# Mutating an antibody Fv against a Lichenibacterium DUF6894 protein

The antibody covered a largely acidic surface of a DUF6894 domain-containing protein from Lichenibacterium: one helix, the loop after it, and neighbouring strands and loops. All structures and binding effects described here were predicted by computation, and none was measured experimentally.

Target: MARYYFDVQDGRGFHRDEIGDEFDSFEEAREQAQALLPDIAREELPDGDLHVITCDVRDESGRIIYRGKLTFEGTRDPPWVPRLD

Starting Fv: VH: QVQLQQSGPRLVRPSQTLSLTCAISGDSITSRSSSWSWIRQSPSRGLEWLGRTRYTRRWLNDYAVSVKSRITVNPDTSRNQFTLQLNSVTPEDTALYYCARTHFSVSPLDFDYWGQGTLVTVSS VL: QSALTQPASVSGSPGQSITISCTGTSSDVLILERLTWYQQHPDKAPKVLLYYLRRRPSGVSSRFSGSKSGNTASLTISGLQAEDQADYHCSSRNGSGEFVFGGGTKLTVL

This is the structural model for those sequences.
């Protein structure tokens, strides 16, 4: 069991996690980051055609050991793309 | 310190519009890290989220399906407050009404500050 | 018709540990990671105890802890005290993005 921190970068700026959570494994912390990103997106969207949210998982030593990135990108009148055959 | 102060009439007749106001101090209604909700509580339905307003690049509203056809939540930036309008009320709308804030920077903190509550009775 | 089910009441004696459950229905998509617990004393607004399952806001006693197993979140109160006698509510979001609350649990300290 170790403590991990979830720092967020989005349109509001950078938000350092000073609290963190304890997890039995890195995989559980990774899944927490994967759940957090769409949850934040639901608060911040709609917000134009480009919106990027990044979550850095930081361990107790202060090292970033995982980065998740969620991007919304919209394109008006997109060029036609052939079907993969 | 964030404080939410409610005001508005406590008695409303059936078919009329219920209107309440929530004044904010210690935060800005245009904060991109906050959203502003109305919640009501009754013995039969418990706590029930009604809707919210929030600011990103523009004002956005989200409403509970159960009241979506009758509800409007409006910001007032000049007074740093927001209002609830609930049209066509019936006695089933009798409840204790709260305004509340959701704040987020890392993980969302839902309804971390609440108004004092306003008991609204809908009767003839 | 709450999408979150709580027991109507629980009780315990001072010094004991008790657990209050909050279970989502299989017919609705709930984000239990965003689950929040509130304490409500009579004639007062609810107060956040835990958010995002287990995060404790500043000023909340470490006697309050949260966990999840499957589709059930749990609030555990250790070292039960008379002041813990209150109503306890859970909340989260449903698949359409609405905030939903459990029916509430009355805790009696004997």
């Amino acid at each position: 069991m170790a403590r991990y921190y979830f720092d967020v970068q989005d349109g509001r700026g950078f938000h350092r996690d000073e609290i963190g959570d304890e997890f039995d494994s890195f995989e559980e912390a990774r899944e927490q980051a994967q759940a957090l990103l769409p949850d934040i997106a639901r608060e911040e969207l709609p917000d134009g055609d480009l919106h990027v949210i990044t979550c850095d998982v930081r361990d107790e030593s202060g090292r970033i050991i995982y980065r998740g990135k969620l991007t919304f990108e919209g394109t008006r009148d997109p060029p036609w793309v052939p079907r993969l055959d | 310190q964030v404080q939410l102060q409610q005001s508005g009439p406590r008695l409303v007749r059936p078919s009329q519009t219920l209107s309440l106001t929530c004044a904010i101090s210690g935060d800005s209604i245009t904060s991109r890290s906050s959203s502003w909700s109305w919640i009501r509580q009754s013995p039969s339905r418990g706590l029930e989220w009604l809707g919210r307003t929030r600011y990103t690049r523009r004002w956005l509203n989200d409403y509970a399906v159960s009241v979506k056809s009758r509800i409007t939540v409006n910001p007032d930036t000049s007074r740093n407050q927001f209002t609830l309008q609930l049209n066509s009320v019936t006695p089933e709308d009798t409840a204790l009404y709260y305004c509340a804030r959701t704040h987020f920077s890392v993980s969302p903190l839902d309804f971390d500050y609440w108004g004092q509550g306003t008991l609204v009775t809908v009767s003839s | 018709q709450s999408a979150l089910t709580q027991p109507a009441s629980v009780s315990g004696s001072p010094g004991q540990s008790i657990t209050i459950s909050c279970t989502g229905t299989s017919s609705d998509v709930l984000i239990l990671e965003r689950l929040t617990w509130y304490q409500q004393h009579p004639d007062k607004a609810p107060k956040v105890l835990l958010y995002y399952l287990r995060r404790r806001p500043s000023g909340v006693s470490s006697r309050f802890s949260g966990s999840k197993s499957g589709n059930t979140a749990s609030l555990t109160i250790s070292g039960l005290q008379a002041e813990d006698q209150a109503d306890y509510h859970c909340s989260s979001r449903n698949g359409s993005g609405e905030f939903v609350f459990g029916g509430g649990t009355k805790l009696t300290v004997l």

Residues are numbered sequentially along each chain, not by an antibody scheme. Each candidate was compared with the template, meaning the best design up to that point.

## Candidate 1

With heavy-chain L109Y/light-chain R93I, predicted affinity decreased. The new CDR-H3 tyrosine hydrogen-bonded to target Asp39, where leucine had made no steady contact. In CDR-L3, isoleucine removed a positive charge beside target Arg42 but sacrificed a salt bridge to Glu43. The pose shifted, and the CDR-H3 backbone lost its hydrogen bonds to target Arg12.

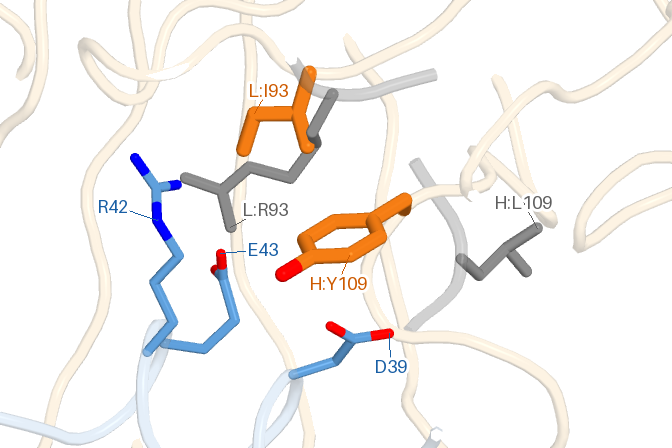
Light-chain R93I and heavy-chain L109Y, with old side chains gray, new ones orange, and target Asp39, Arg42 and Glu43 blue. Only one of the repeated predictions is pictured each time, with dashes for its possible hydrogen bonds; the text counts only contacts that most of the models share.

## Candidate 2

Heavy-chain S35K/R54W was predicted to bind more weakly. The CDR-H1 lysine turned a marginal contact with target Glu43 into a salt bridge. In CDR-H2, however, tryptophan offered nothing steady in place of arginine's hydrogen bonds to the target backbone at Glu43 and Leu45.

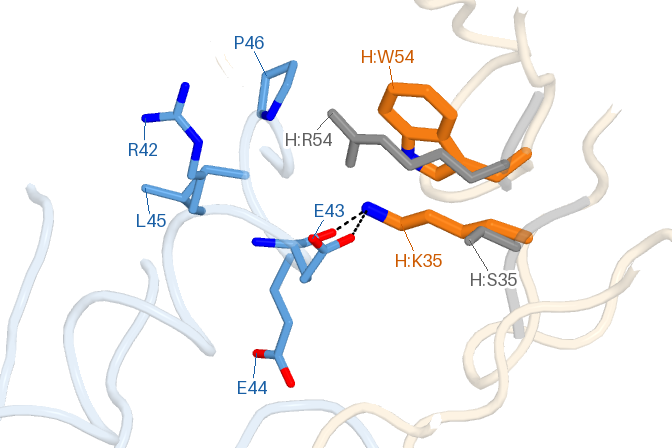
Heavy-chain S35K/R54W beside target Arg42 through Pro46.

## Candidate 3

Predicted affinity fell with heavy-chain S105K/P108K. In CDR-H3, Lys105 formed salt bridges with target Asp10 and Glu44, while Lys108 found no stable partner. The loop's backbone hydrogen bonds to target Arg12 disappeared, suggesting that its shape mattered more than added charge.

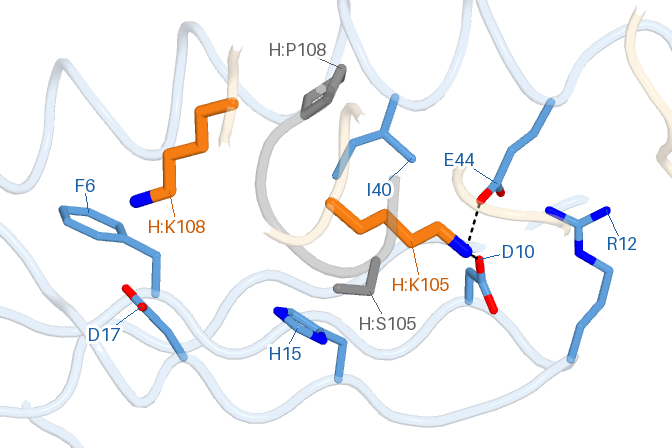
Heavy-chain S105K/P108K with target Asp10, Arg12, His15 and Glu44.

## Candidate 4

Light-chain R34K/Y52L made predicted affinity fall sharply. In the template, light-chain Arg34 had formed salt bridges with target Asp39 and Glu43, and light-chain Tyr52 had lain against Leu36 and hydrogen-bonded to Asp39. Both mutations thus altered residues gripping the helix, but the complex was too uncertain to show new contacts.

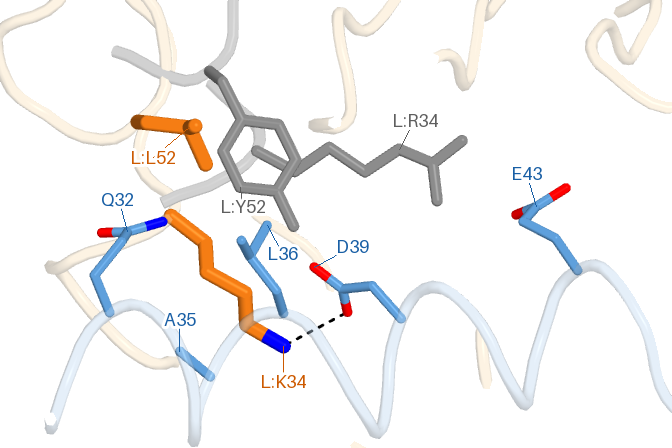
Light-chain R34K/Y52L with target Leu36, Asp39 and Glu43.

## Candidate 5

For heavy-chain F104Y/light-chain R34N, predicted affinity decreased. Tyrosine added a hydrogen bond to target Glu44, but CDR-H3 lost its backbone bonds to Arg12. The short, neutral asparagine retained none of arginine's pairing with target Asp39 and Glu43.

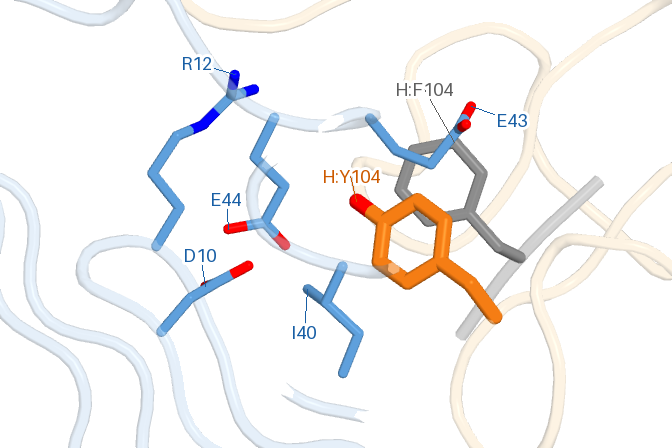
Heavy-chain F104Y with target Arg12, Ile40 and Glu44.

## Candidate 6

Light-chain R34Q/R54Q was predicted to bind much more weakly. The arginines had contacted target acids: Asp39 and Glu43 from position 34, Asp21 from position 54. Neutralizing them plausibly reduced electrostatic attraction, although no reliable pose emerged to confirm this.

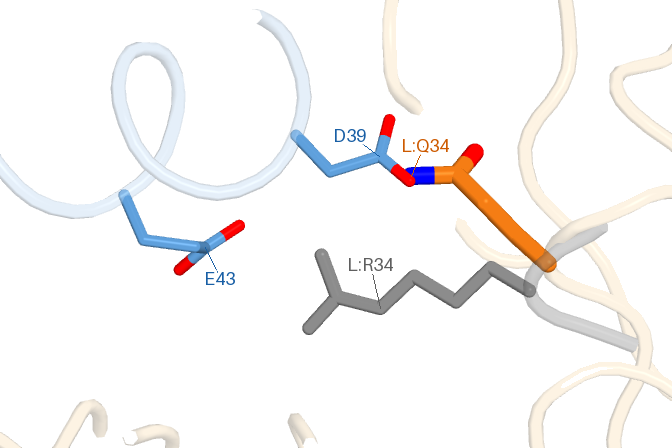
Light-chain R34Q with target Asp39 and Glu43.

## Candidate 7

Predicted affinity fell for heavy-chain T56Y/light-chain R34H. The CDR-H2 tyrosine rested against target Arg12, Glu44 and Leu45, where threonine had only grazed the surface. Histidine hydrogen-bonded to target Asp39 but, being mostly uncharged, could hardly replace arginine's salt bridges. The pose also moved, and heavy-chain Ser105 lost its bond to target Arg12.

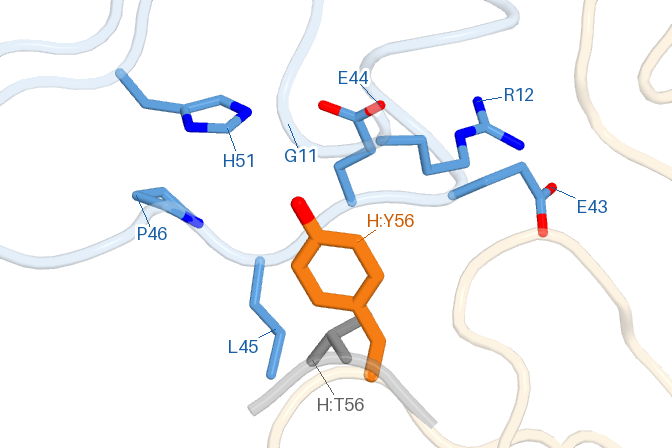
Heavy-chain T56Y with target Arg12, Glu44 and Leu45.

## Candidate 8

Heavy-chain R57Q/light-chain S96D left predicted affinity about the same. Glutamine traded a salt bridge with target Asp47 for a hydrogen bond from its own backbone. Aspartate kept serine's bond to target Arg42, which likewise used the binder's backbone and so probably depended little on the side chain.

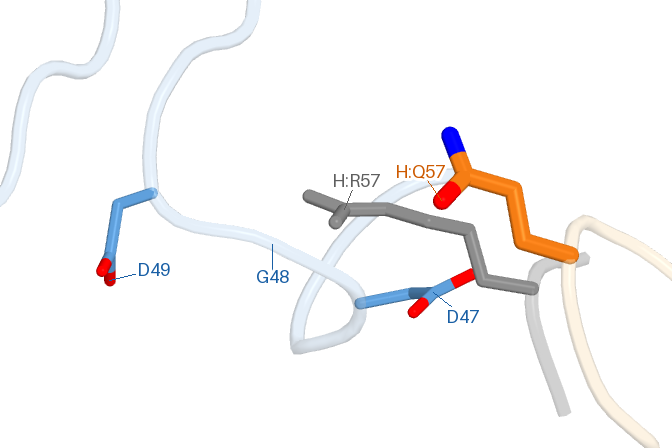
Heavy-chain R57Q with target Asp47, Gly48 and Asp49.

## Candidate 9

With heavy-chain L60Y/light-chain R34K, predicted affinity decreased steeply. The leucine had touched target Pro46, but the mutant could not be placed reliably. Lysine at light-chain position 34 had now fared badly with different partner mutations, hinting that charge alone could not substitute for arginine's reach and branched hydrogen bonding.

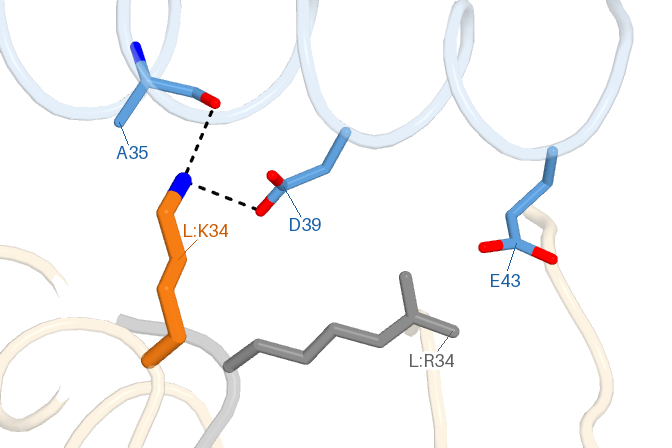
Light-chain R34K with target Ala35, Asp39 and Glu43.

## Candidate 10

Heavy-chain S105G/P108K was predicted to bind far more weakly. Serine's backbone had bonded to target Arg12, and proline had brushed Leu36 and Asp39. Adding glycine while removing proline may have loosened CDR-H3, though there was no dependable pose to inspect.

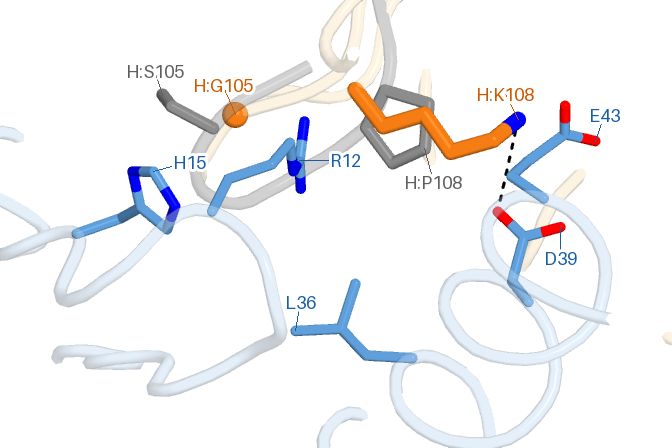
Heavy-chain S105G/P108K with target Arg12, Leu36 and Asp39.

## Candidate 11

With heavy-chain R58Y/light-chain E33P, predicted affinity rose sharply. The CDR-H2 arginine had scarcely reached target Pro46, whereas tyrosine lay against Pro46 and Asp47, and aromatic rings often pair well with proline. The CDR-L1 proline kept glutamate's contact with target Ala35 while removing a negative charge near an acidic helix.

Either mutation could have driven the gain, which came despite light-chain Arg34 losing its salt bridge to target Asp39. This candidate replaced the starting Fv as the template.

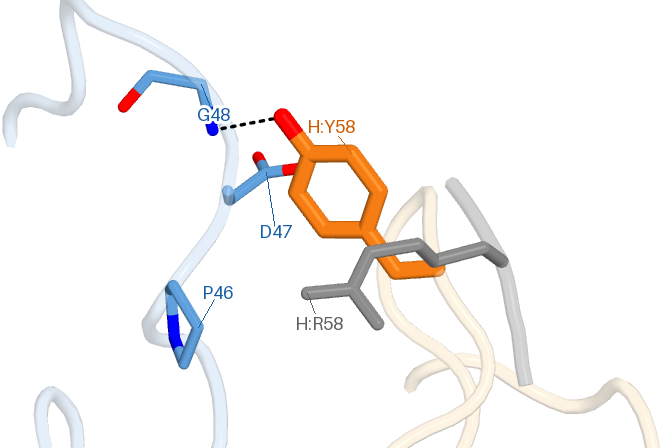
Heavy-chain R58Y with target Pro46, Asp47 and Gly48.

## Candidate 12

Predicted affinity fell steeply with heavy-chain L109Y/light-chain L30R. Tyrosine again hydrogen-bonded to target Asp39, while light-chain position 30 made no steady contact before or after. Heavy-chain Ser33 lost its bond to target Arg12, and heavy-chain Thr56 and Tyr58 left Asp47. Other contacts formed, however, so the size of the drop remained unexplained.

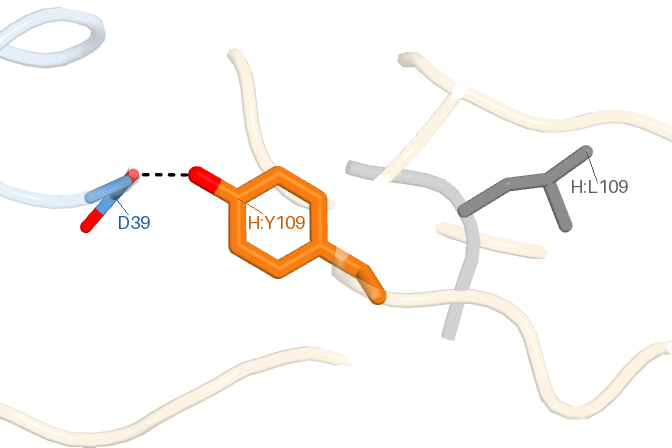
Heavy-chain L109Y with target Asp39.

## Candidate 13

Heavy-chain S107L/light-chain R93I was predicted to bind more tightly. The CDR-H3 leucine made a hydrophobic contact with target Leu36, which serine had only skimmed. Isoleucine gave up the salt bridge to target Glu43 but settled against Arg42 without charge repulsion.

Since R93I had also appeared in the unsuccessful first candidate, it could not be credited alone. Both mutations joined the template.

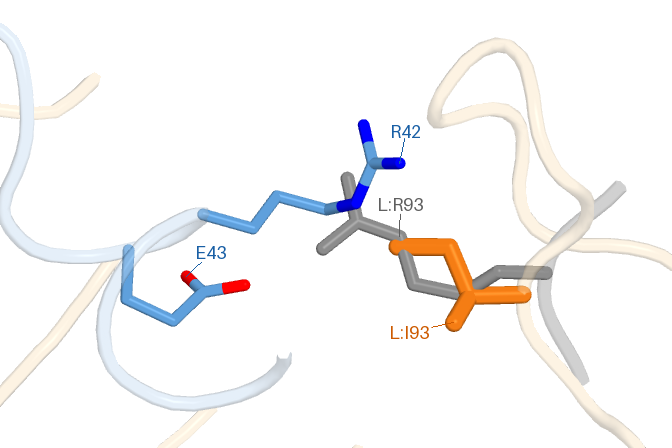
Light-chain R93I with target Arg42 and Glu43.

## Candidate 14

For heavy-chain L60W/light-chain R55Y, predicted affinity decreased. Tryptophan preserved leucine's contact with target Pro46, but the pose shifted and heavy-chain Tyr58 lost its own. The CDR-L2 tyrosine hydrogen-bonded to target Asp17, probably a poor exchange for arginine's salt bridges with Asp17 and Asp21.

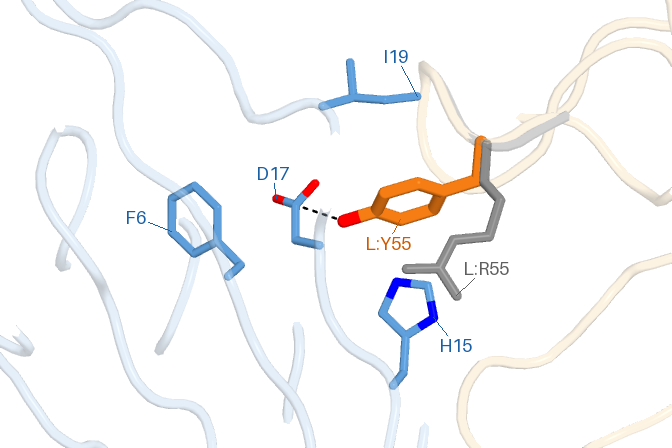
Light-chain R55Y with target His15, Asp17 and Ile19, the old binder overlaid on the new pose.

## Candidate 15

Heavy-chain S105K/V106K caused a large fall in predicted affinity. Lys105 again paired with target Asp10 and Glu44, but the binder moved and lost hydrogen bonds to Arg12. Valine had fitted against target Phe6, His15 and Asp17, whereas its replacement kept only His15, suggesting that this partly aromatic patch suited a compact nonpolar residue.

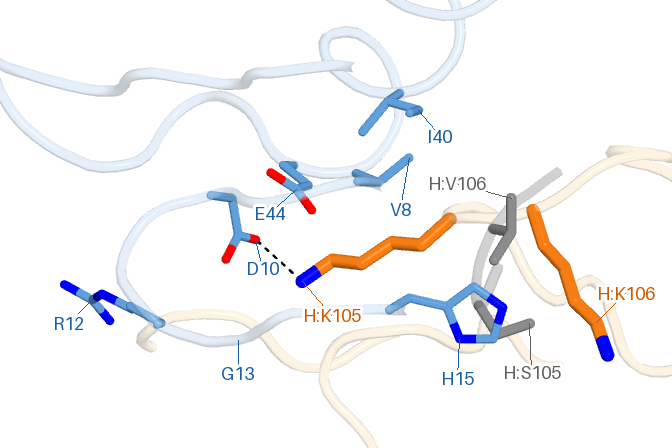
Heavy-chain S105K/V106K with target Asp10, Arg12, His15 and Glu44.

## Candidate 16

Predicted affinity was essentially unchanged by heavy-chain S33E/S35K. Glutamate lost serine's hydrogen bond to target Arg12 and formed no salt bridge despite its opposite charge. Lysine reached the backbone of target Glu43, perhaps compensating. The template was retained.

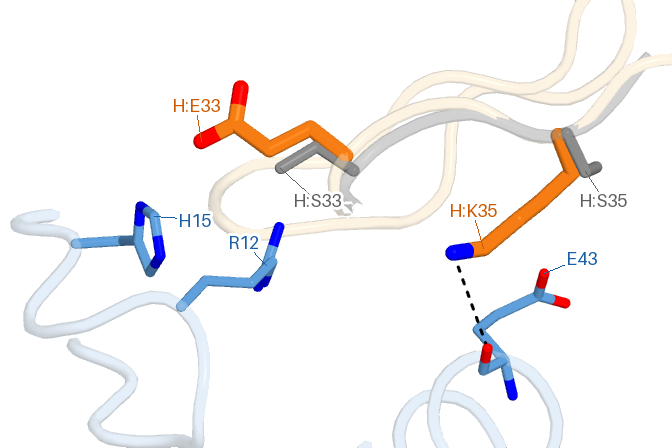
Heavy-chain S33E/S35K with target Arg12, His15 and Glu43.

## Candidate 17

Heavy-chain R54I/T56S was predicted to bind about as tightly as the template. Isoleucine replaced arginine's hydrogen bonds to the target backbone with packing against Glu43, a foothold the earlier tryptophan had lacked. Serine bonded to the target backbone at Leu45, where threonine had used Pro46. Neither mutation was carried forward.

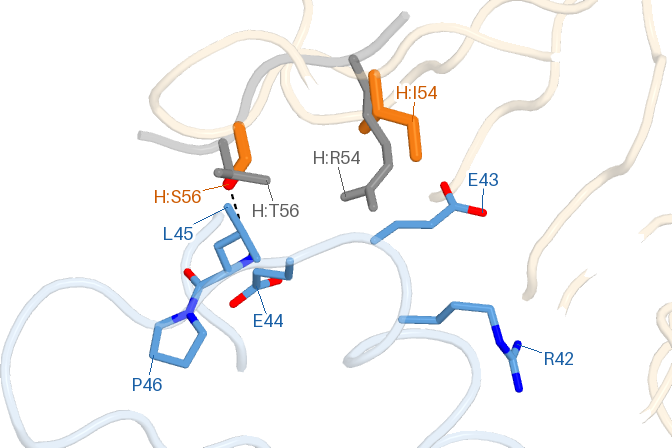
Heavy-chain R54I/T56S beside target Arg42 through Pro46.

## Candidate 18

With heavy-chain S33W/F104R, predicted affinity held roughly steady. Tryptophan lay against target Arg12 and His15, while arginine kept phenylalanine's contact with Ile40 and added salt bridges to Asp10 and Glu44. These gains may have offset the lost hydrogen bonds to Arg12. The template stayed unchanged.

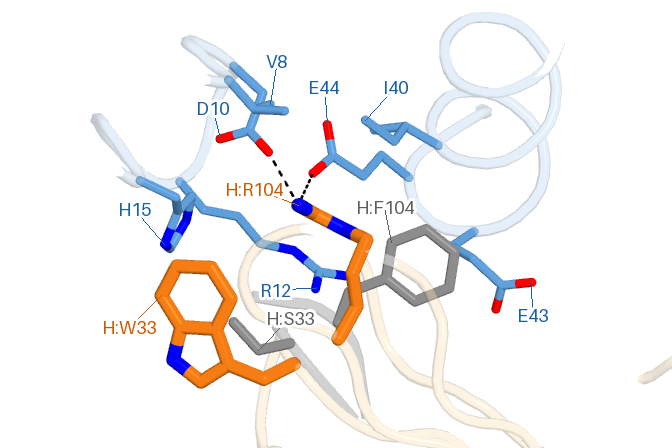
Heavy-chain S33W/F104R with target Asp10, Arg12, His15, Ile40 and Glu44.

## The final design and what the target favored

Candidate 13 was the best overall, carrying heavy-chain R58Y/S107L and light-chain E33P/R93I. It was predicted to bind far more tightly than the starting Fv, and its interface was modelled with confidence.

Final Fv: VH: QVQLQQSGPRLVRPSQTLSLTCAISGDSITSRSSSWSWIRQSPSRGLEWLGRTRYTRYWLNDYAVSVKSRITVNPDTSRNQFTLQLNSVTPEDTALYYCARTHFSVLPLDFDYWGQGTLVTVSS VL: QSALTQPASVSGSPGQSITISCTGTSSDVLILPRLTWYQQHPDKAPKVLLYYLRRRPSGVSSRFSGSKSGNTASLTISGLQAEDQADYHCSSINGSGEFVFGGGTKLTVL

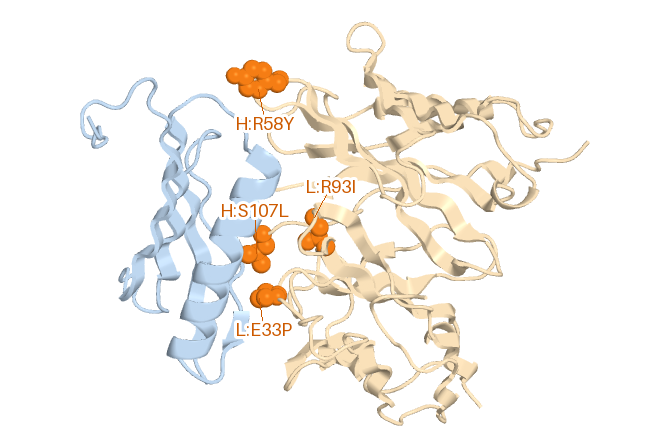
The final complex, with the target pale blue, the binder pale orange and side chains that differ from the start as orange spheres.

Mutations always came in pairs, so preferences at single positions are inferences. The predictions favored arginine at light-chain positions 34 and 55, facing the target's Asp39 and Glu43 patch and its Asp17 and Asp21 patch, respectively. Around those charges they favored uncharged packing: heavy-chain Tyr58 on target Pro46, heavy-chain Val106 on Phe6 and His15, heavy-chain Leu107 on Leu36, light-chain Pro33 on Ala35, and light-chain Ile93 on Arg42. Heavy-chain positions 33 and 57 appeared more tolerant.

The predictions disfavored every pair that replaced light-chain Arg34, put tyrosine at heavy-chain position 109, or put lysine at heavy-chain position 105, 106 or 108. New salt bridges alone were not enough on this acidic surface. The favored designs added nonpolar contact while keeping the CDR-H3 backbone hydrogen-bonded to target Arg12.